# Nanobody substitutions against a DUF4180 domain-containing protein

The target is a DUF4180 domain-containing protein from Betaproteobacteria.

Target sequence: MTYQILLSGKHRVLEWRGELSDASQAAELISACIGEECARLLIPREALPEAFFQLSSRFAGEFLQKLQNYRLQTAVVIDAQRGYGQRFGEFLREAKRGHYTRLFLERDKAMDWLATC

Starting nanobody, numbered sequentially along the chain: QVQLVESGGALVQPGGSLRLSCAASGFTVSSYNMRWYRQAPGKEREWVATILAPDGFTAYEDSVKGRFTISRDDARNTVYLQMNSLKPEDTAVYYCAKAYSGTLRADAKKSWGQGTQVTVSS

Folding the sequences together gives this model.
């Protein structure tokens, strides 16, 4: 099973359980959200490929933009203990304040944010 | 007033094909997310396929991927479900649904048709 449905309060959240290797896989997440009628998406740290953290790959930008185009409230959990390069660090600072997409260092905070709408 | 009328349901043999139609009035199909559902006797209504407005992105339930195709004809204001390689498990009443534009929340499927019966049996 490549995803599971969780509850945060009364809200259904789709957690992706598969490993991502290509930004086009956003279509798989969108399809799952469509089928489950769930507009809240959690992407755990374990799903993220190295390319996500390398902005030159354009993975993070393309992947997240595709999800945002369908107005999916998306929380991405990243590793707090990981060092990030300057360009990704700049991206991260903006992404912590996004309207549809936010990056979090802690899963609990991601789940709390997904319950706020 | 929104109205959805499904047609094309029939009795077919396993391996056969059908095309279902969902004629819409009261709104423009290309402006809304349009969905097909099905309900077998004694089972809950289940999602089958969706086509999104406006870009036409399509998504399918796993058991029908590669066999079913959702499409729309904007000139006829109609949504189709092409069903190939039909199996007895596809036997159900098929429903077309209009979702509210731009949302994937559960309440987005409030407008339904009356359904069309598909029976796959030898």
């Amino acid at each position: 099973m490549t995803y599971q449905i969780l509850l945060s309060g009364k809200h259904r959240v789709l957690e992706w359980r598969g490993e991502l290797s290509d930004a086009s896989q956003a279509a798989e997440l969108i399809s799952a959200c469509i089928g489950e009628e769930c507009a809240r998406l959690l992407i755990p740290r374990e799903a993220l490929p190295e390319a996500f953290f390398q902005l030159s790959s354009r993975f993070a930008g393309e992947f997240l933009q595709k999800l945002q185009n369908y107005r999916l409230q998306t929380a991405v959990v990243i590793d707090a203990q990981r060092g990030y390069g300057q360009r990704f660090g700049e991206f991260l600072r903006e992404a912590k304040r996004g309207h549809y997409t936010r990056l979090f260092l802690e899963r609990d905070k991601a789940m709390d944010w997904l319950a706020t709408c | 007033q929104v109205q959805l009328v499904e047609s094309g349901g029939a009795l077919v043999q396993p391996g056969g094909s059908l095309r279902l139609s969902c004629a819409a009035s009261g709104f423009t199909v290309s402006s809304y997310n349009m969905r097909w559902y099905r309900q077998a006797p004694g089972k809950e209504r289940e999602w089958v396929a969706t086509i999104l407005a406006p870009d036409g992105f399509t998504a399918y339930e796993d058991s029908v991927k590669g066999r079913f195709t959702i499409s729309r004809d904007d000139a006829r204001n109609t949504v189709y479900l092409q069903m190939n390689s039909l199996k007895p498990e596809d036997t159900a009443v098929y429903y077309c649904a209009k979702a509210y534009s731009g949302t994937l929340r559960a309440d987005a499927k409030k407008s339904w048709g009356q359904g069309t019966q598909v029976t796959v049996s030898s």

All structures and outcomes here are computed predictions, untested by experiment.

## CDR2 and CDR3 around the target helix

The first variant carries G56S in the binder's CDR2, where G56 makes no lasting contact with the target. The substitution is predicted to be harmless but brings no gain, so the starting sequence remains the working design. Serine finds no partner either, which probably explains the indifference, although a hydrogen bond from binder Y37 to target E37 disappears.

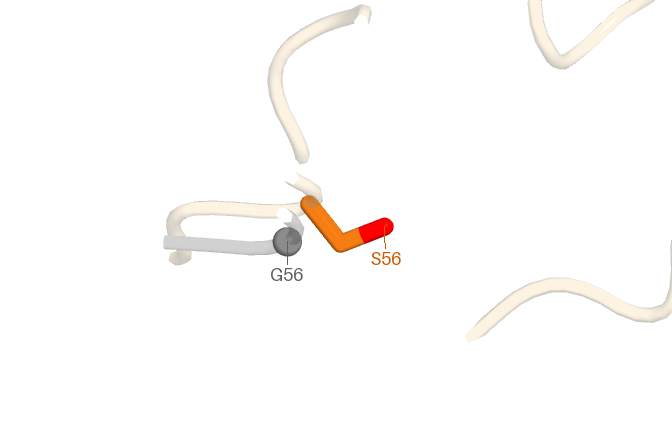
G56S has no target residue near enough to draw; close-ups show the old side chain in gray, the new one in orange and target residues in blue. These views use one predicted model apiece and draw its polar contacts as dashes; the text goes by what most predictions agree on, which may be fewer bonds.

In CDR3, R105A shortens an arginine that only grazes target E37. This variant is a better predicted binder and becomes the working design. A105 brushes target E37, C38 and A39, while binder R35 gains packing against target I34. A small residue may fit beside this target loop more easily than a long one, despite arginine's favorable charge for E37.

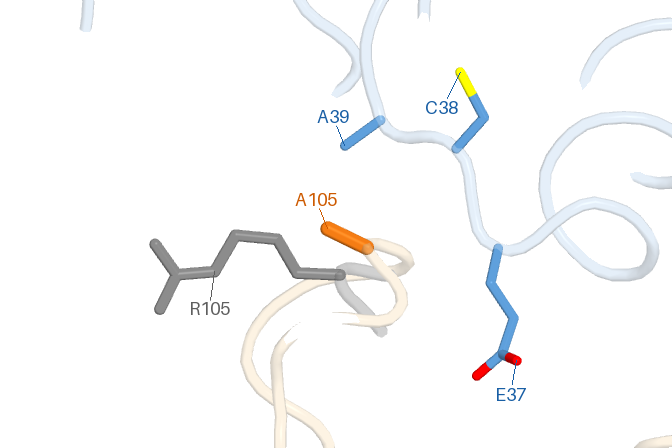
R105A with target E37, C38 and A39.

A59D puts a carboxylate in CDR2, where the alanine rests against S31 and I34 of a target helix. The variant is expected to be a much weaker binder and is set aside. No reliable binding arrangement emerges. A likely reason is that aspartate needs more room and more water than this close contact allows.

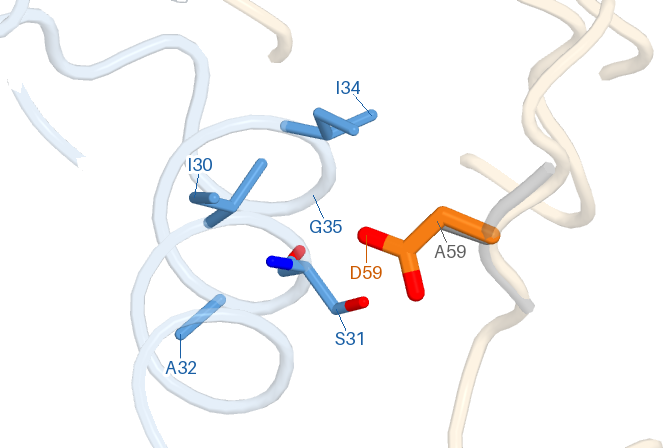
A59D, laid onto the working design's pose, with target I30, S31, A32, I34 and G35.

G102D adds the same side chain to CDR3, at a glycine that just reaches target R71. Predicted binding is essentially unchanged, and the glycine stays. D102 forms a salt bridge with R71, but binder R35 stops packing against target I34. The gain and loss may cancel, or the charge pair may barely repay the cost of shedding water.

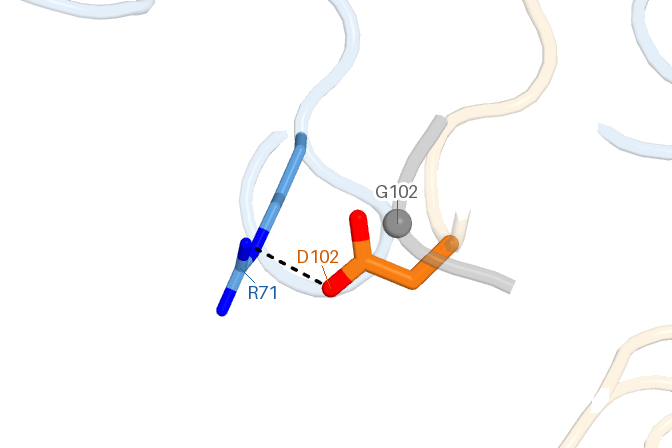
G102D with target R71.

## CDR1 at the end of the helix

R35S replaces a binder arginine that hydrogen-bonds to the backbone of target I34 and lies against both I34 and E37. The substitution is predicted to be very harmful and is dropped. S35 holds no steady contact, and the binder shifts on the target. Serine is presumably too short to span the gap that arginine bridges.

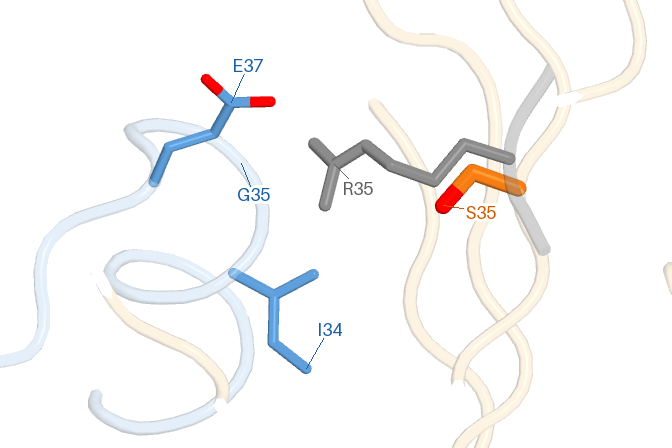
R35S with target I34, G35 and E37.

R35N offers an amide in place of the same arginine, again facing target I34 and E37. The result is a far poorer predicted binder, so R35 is retained. The complex cannot be modelled with confidence. Asparagine can donate hydrogen bonds, which suggests that the position also needs arginine's reach or charge.

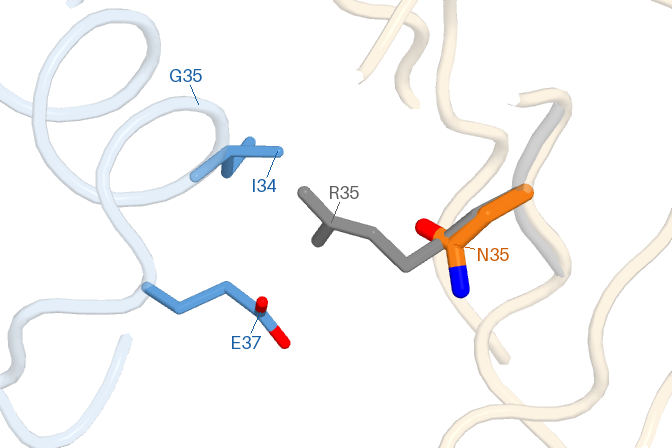
R35N, laid onto the working design's pose, with target I34, G35 and E37.

## CDR3 along the target loops

A106G removes the methyl group from a binder residue whose backbone hydrogen-bonds to the backbone of target E37. This is predicted to be helpful, and G106 joins the working design. The same bond persists, so the contacts do not explain the gain. Glycine may let the loop hold that geometry with less strain.

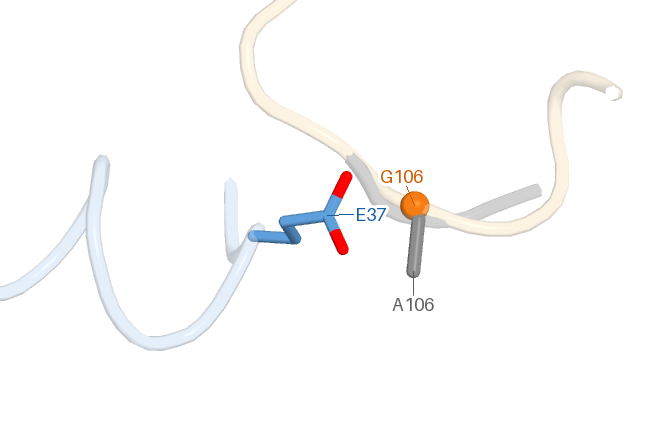
A106G with target E37.

G102Q places a long, neutral side chain at the binder glycine that skims target R71. The variant is a poorer predicted binder and is not kept. Q102 makes only glancing contact with R71, so the loop may give up glycine's freedom for little in return.

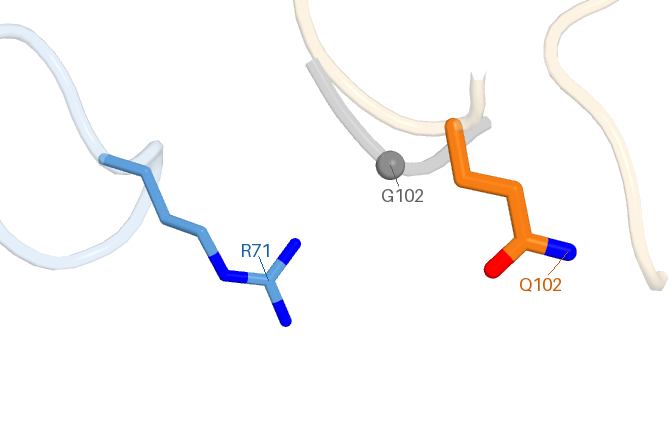
G102Q with target R71.

G102Q/T103S/A105G combines that glutamine with two smaller CDR3 residues. Beforehand, all three positions touch the target only lightly: G102 at R71, T103 at A39, and A105 at E37, C38 and A39. The combination is expected to be a stronger binder and becomes the working design.

Q102 now packs against target R71, S103 and G105 keep their light contacts, and binder L104 gains a hydrogen bond between its backbone and that of target C38. The trimmed loop may settle into a position that suits glutamine. No single substitution can take the credit, but the contrast with G102Q alone shows that neighboring residues matter.

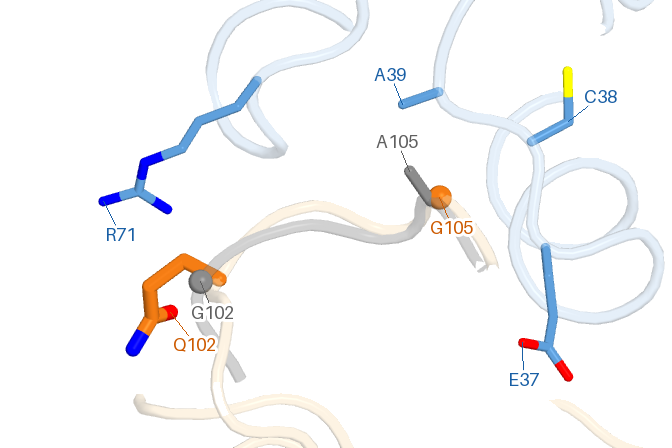
A105G and G102Q with target E37, C38, A39 and R71.

L104Y enlarges the binder leucine that sits against target I34 and L72 and makes the backbone bond to C38. Much weaker binding is expected, and leucine stays. Y104 packs against target I34, Y70 and L72 and hydrogen-bonds to the Y70 backbone, but the C38 bond is gone. Target E37 also loses its salt bridge to binder R35 and its hydrogen bond to binder Y37, while binder W47 leaves target I34. The ring seems to win its own contacts by displacing more valuable ones.

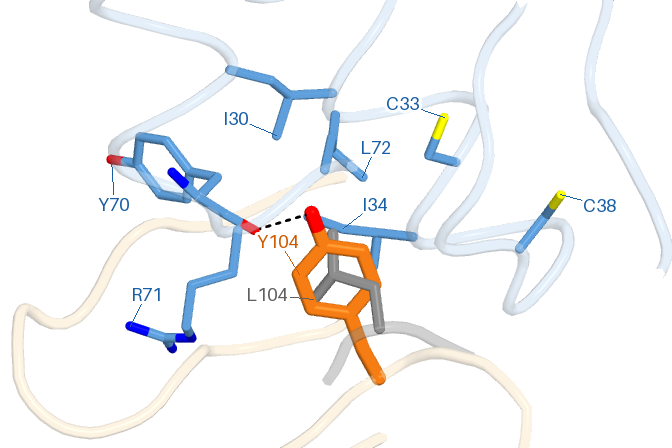
L104Y with target I30, C33, I34, C38, Y70, R71 and L72.

## CDR2 over target I34

A59F introduces an aromatic ring where the binder's alanine meets target S31 and I34. It is predicted to be very harmful and is discarded. F59 reaches target I30, S31, I34 and Y70, yet binder D55 loses its hydrogen bond and packing with Y70, and binder F57 loses target A27. The added bulk probably pushes the rest of CDR2 out of place.

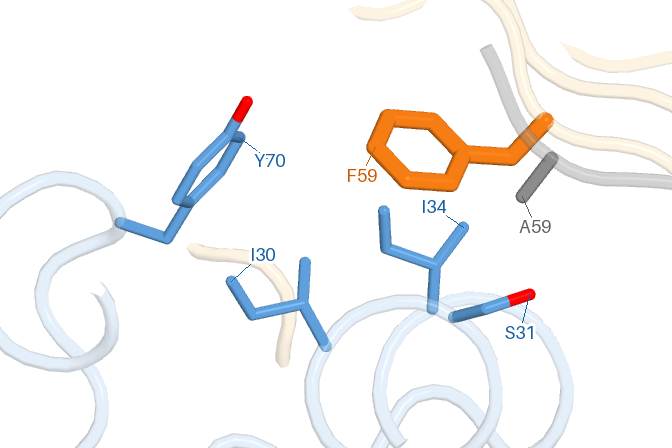
A59F with target I30, S31, I34 and Y70.

T50F exchanges a compact binder residue, packed against target I34, for the same ring. This variant is a far poorer predicted binder, so T50 remains. F50 still touches I34, and binder L104 gains target A39. However, binder L52, D55 and F57 lose their packing against target I34, Y70 and A27, respectively. Crowding is again the likely cause.

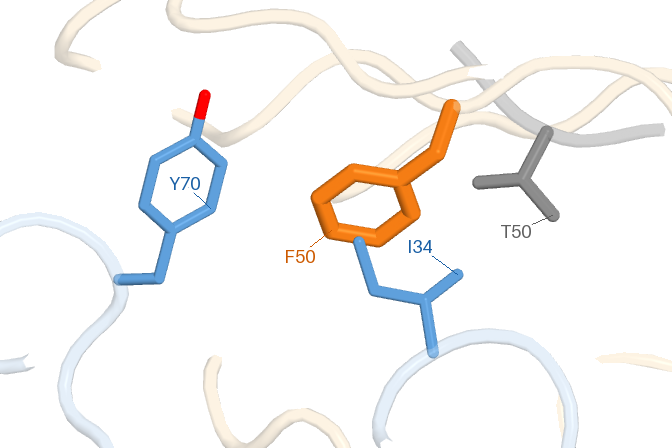
T50F with target I34 and Y70.

A59Q gives the binder a flexible, uncharged side chain at the alanine beside target S31 and I34. The variant is expected to bind far more weakly and is set aside. It has no dependable placement on the target. With acidic, aromatic and neutral polar replacements all strongly disfavored, limited space is the simplest shared explanation.

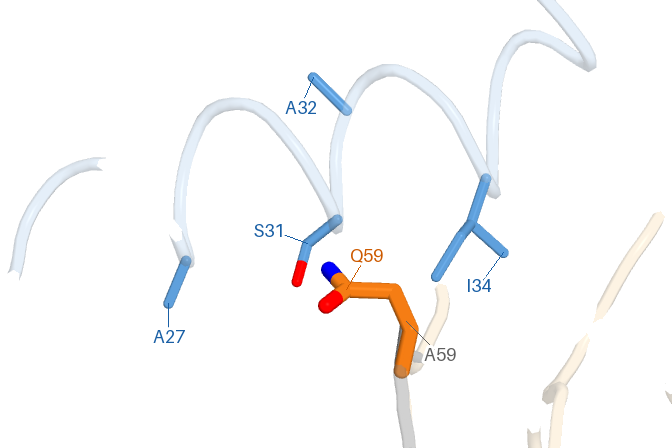
A59Q, laid onto the working design's pose, with target A27, S31, A32 and I34.

## The charges around target E37

R35K/G105R/K110G alters three binder residues near target E37. R35 and K110 each form a salt bridge with it, R35 also bonds to the backbone of target I34, and G105 lightly meets target E37, C38 and A39. Together the substitutions are predicted to be very harmful, and none is carried forward. No trustworthy complex is obtained. Disrupted charge pairing and renewed bulk at position 105 are both plausible causes, but their effects cannot be separated.

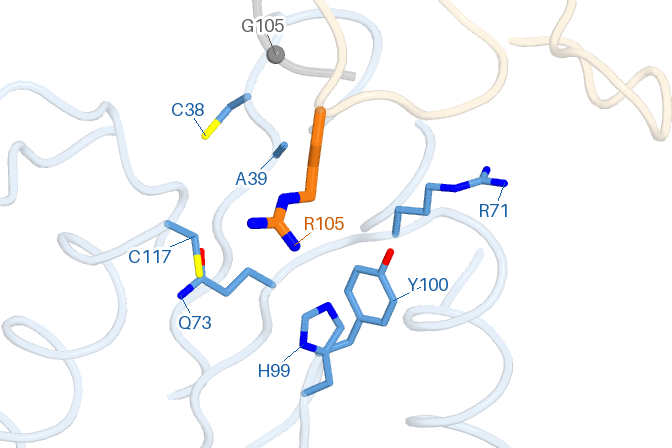
G105R, laid onto the working design's pose, with target C38, A39, R71, Q73, H99, Y100 and C117.

## Contacts with target Y70 and R71

D55N removes the charge from a CDR2 aspartate that hydrogen-bonds to target Y70 and packs against it. The variant is a poorer predicted binder, and D55 is kept. Asparagine preserves the hydrogen bond but loses the packing. Since the two residues are similar in size, the carboxylate may hold the tyrosine in a more favorable position.

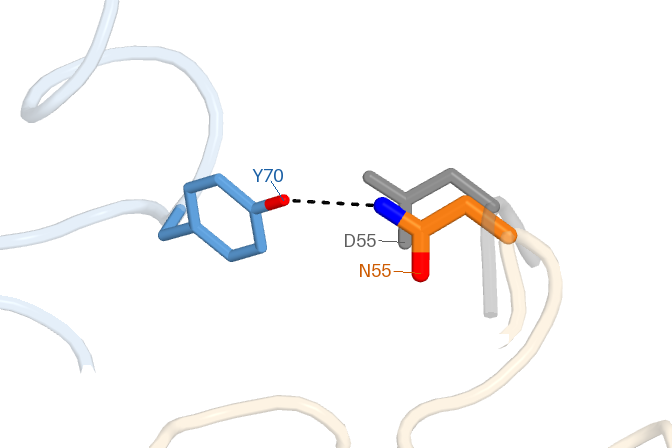
D55N with target Y70.

Q102D substitutes an acid for the binder glutamine lying against target R71. A weaker binder is expected, so glutamine remains. D102 does form a salt bridge with R71, but in this version of the loop the bridge appears to be worth less than glutamine's packing. It brings no advantage over glycine in the earlier loop either.

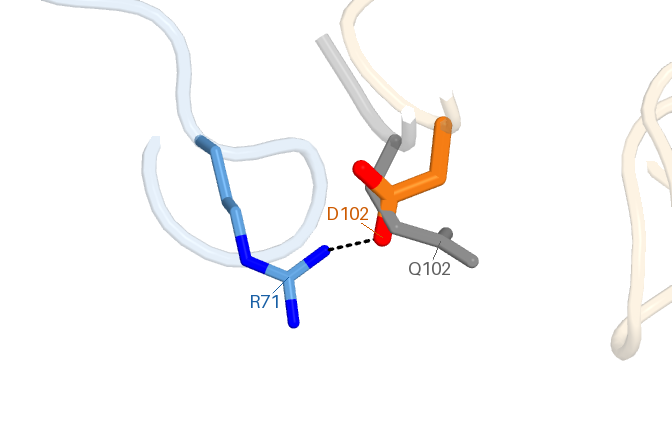
Q102D with target R71.

F57R replaces the CDR2 ring that covers target A27, I30, I34 and Y70. The substitution is predicted to be severely harmful and is dropped. The binder's position becomes uncertain, probably because a charged, flexible arginine is a poor match for this largely hydrophobic patch.

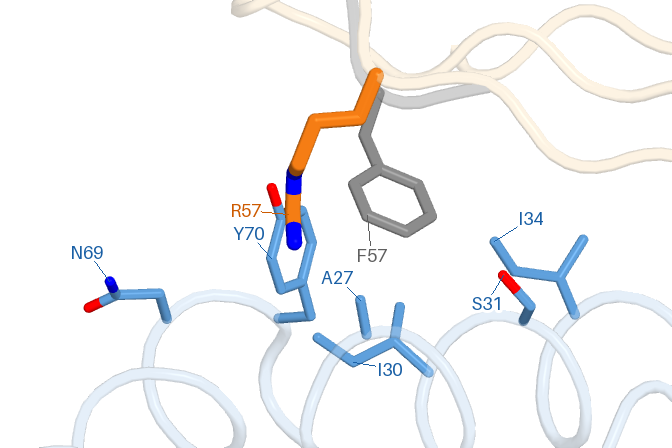
F57R, laid onto the working design's pose, with target A27, I30, S31, I34, N69 and Y70.

P54I changes a CDR2 proline that has no persistent target contact. It is predicted to be harmless, with no clear benefit, and the working design keeps proline. I54 adds packing against target Y70, a gain that may be offset by losing proline's rigidity.

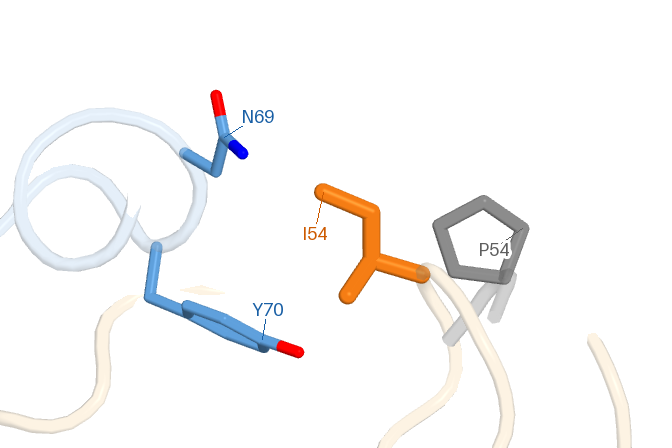
P54I with target N69 and Y70.

## The whole interface

The best design of the series carries G102Q/T103S/R105G/A106G relative to the starting nanobody and is a far better predicted binder.

Final sequence: QVQLVESGGALVQPGGSLRLSCAASGFTVSSYNMRWYRQAPGKEREWVATILAPDGFTAYEDSVKGRFTISRDDARNTVYLQMNSLKPEDTAVYYCAKAYSQSLGGDAKKSWGQGTQVTVSS

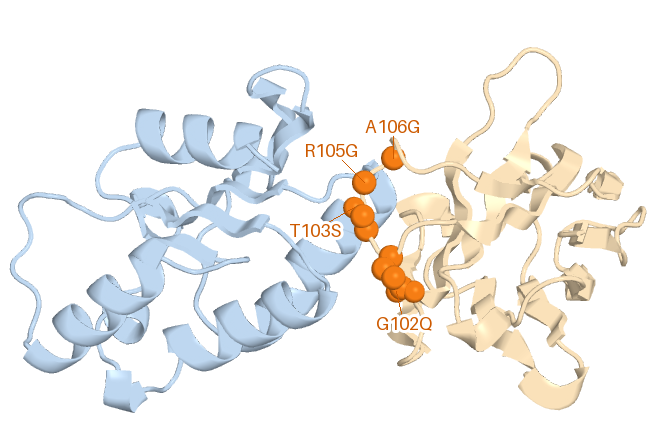
The final complex, with the target in pale blue, the binder in pale orange and side chains that differ from the start as orange spheres.

The predictions favor a binder that surrounds target I34 with closely fitted side chains and supplies polar partners to target E37. Binder W47, T50, L52, F57, A59 and L104 enclose I34, with the F57 ring extending over the neighboring hydrophobic patch. E37 takes salt bridges from binder R35 and K110, a hydrogen bond from Y37 and a backbone bond from G106. Nearby, target Y70 is better served by aspartate than asparagine at binder position 55.

In CDR3, the favored combination is serine at 103 and glycines at 105 and 106, which appear to let the backbone pair with the target loop. Glutamine at 102 is favored only in that setting.

The predictions argue against shortening binder R35, putting arginine at 57, or adding bulk at 50, 59 or 104. An extra contact or salt bridge is no assurance of stronger predicted binding, especially when it disturbs the contacts already in place.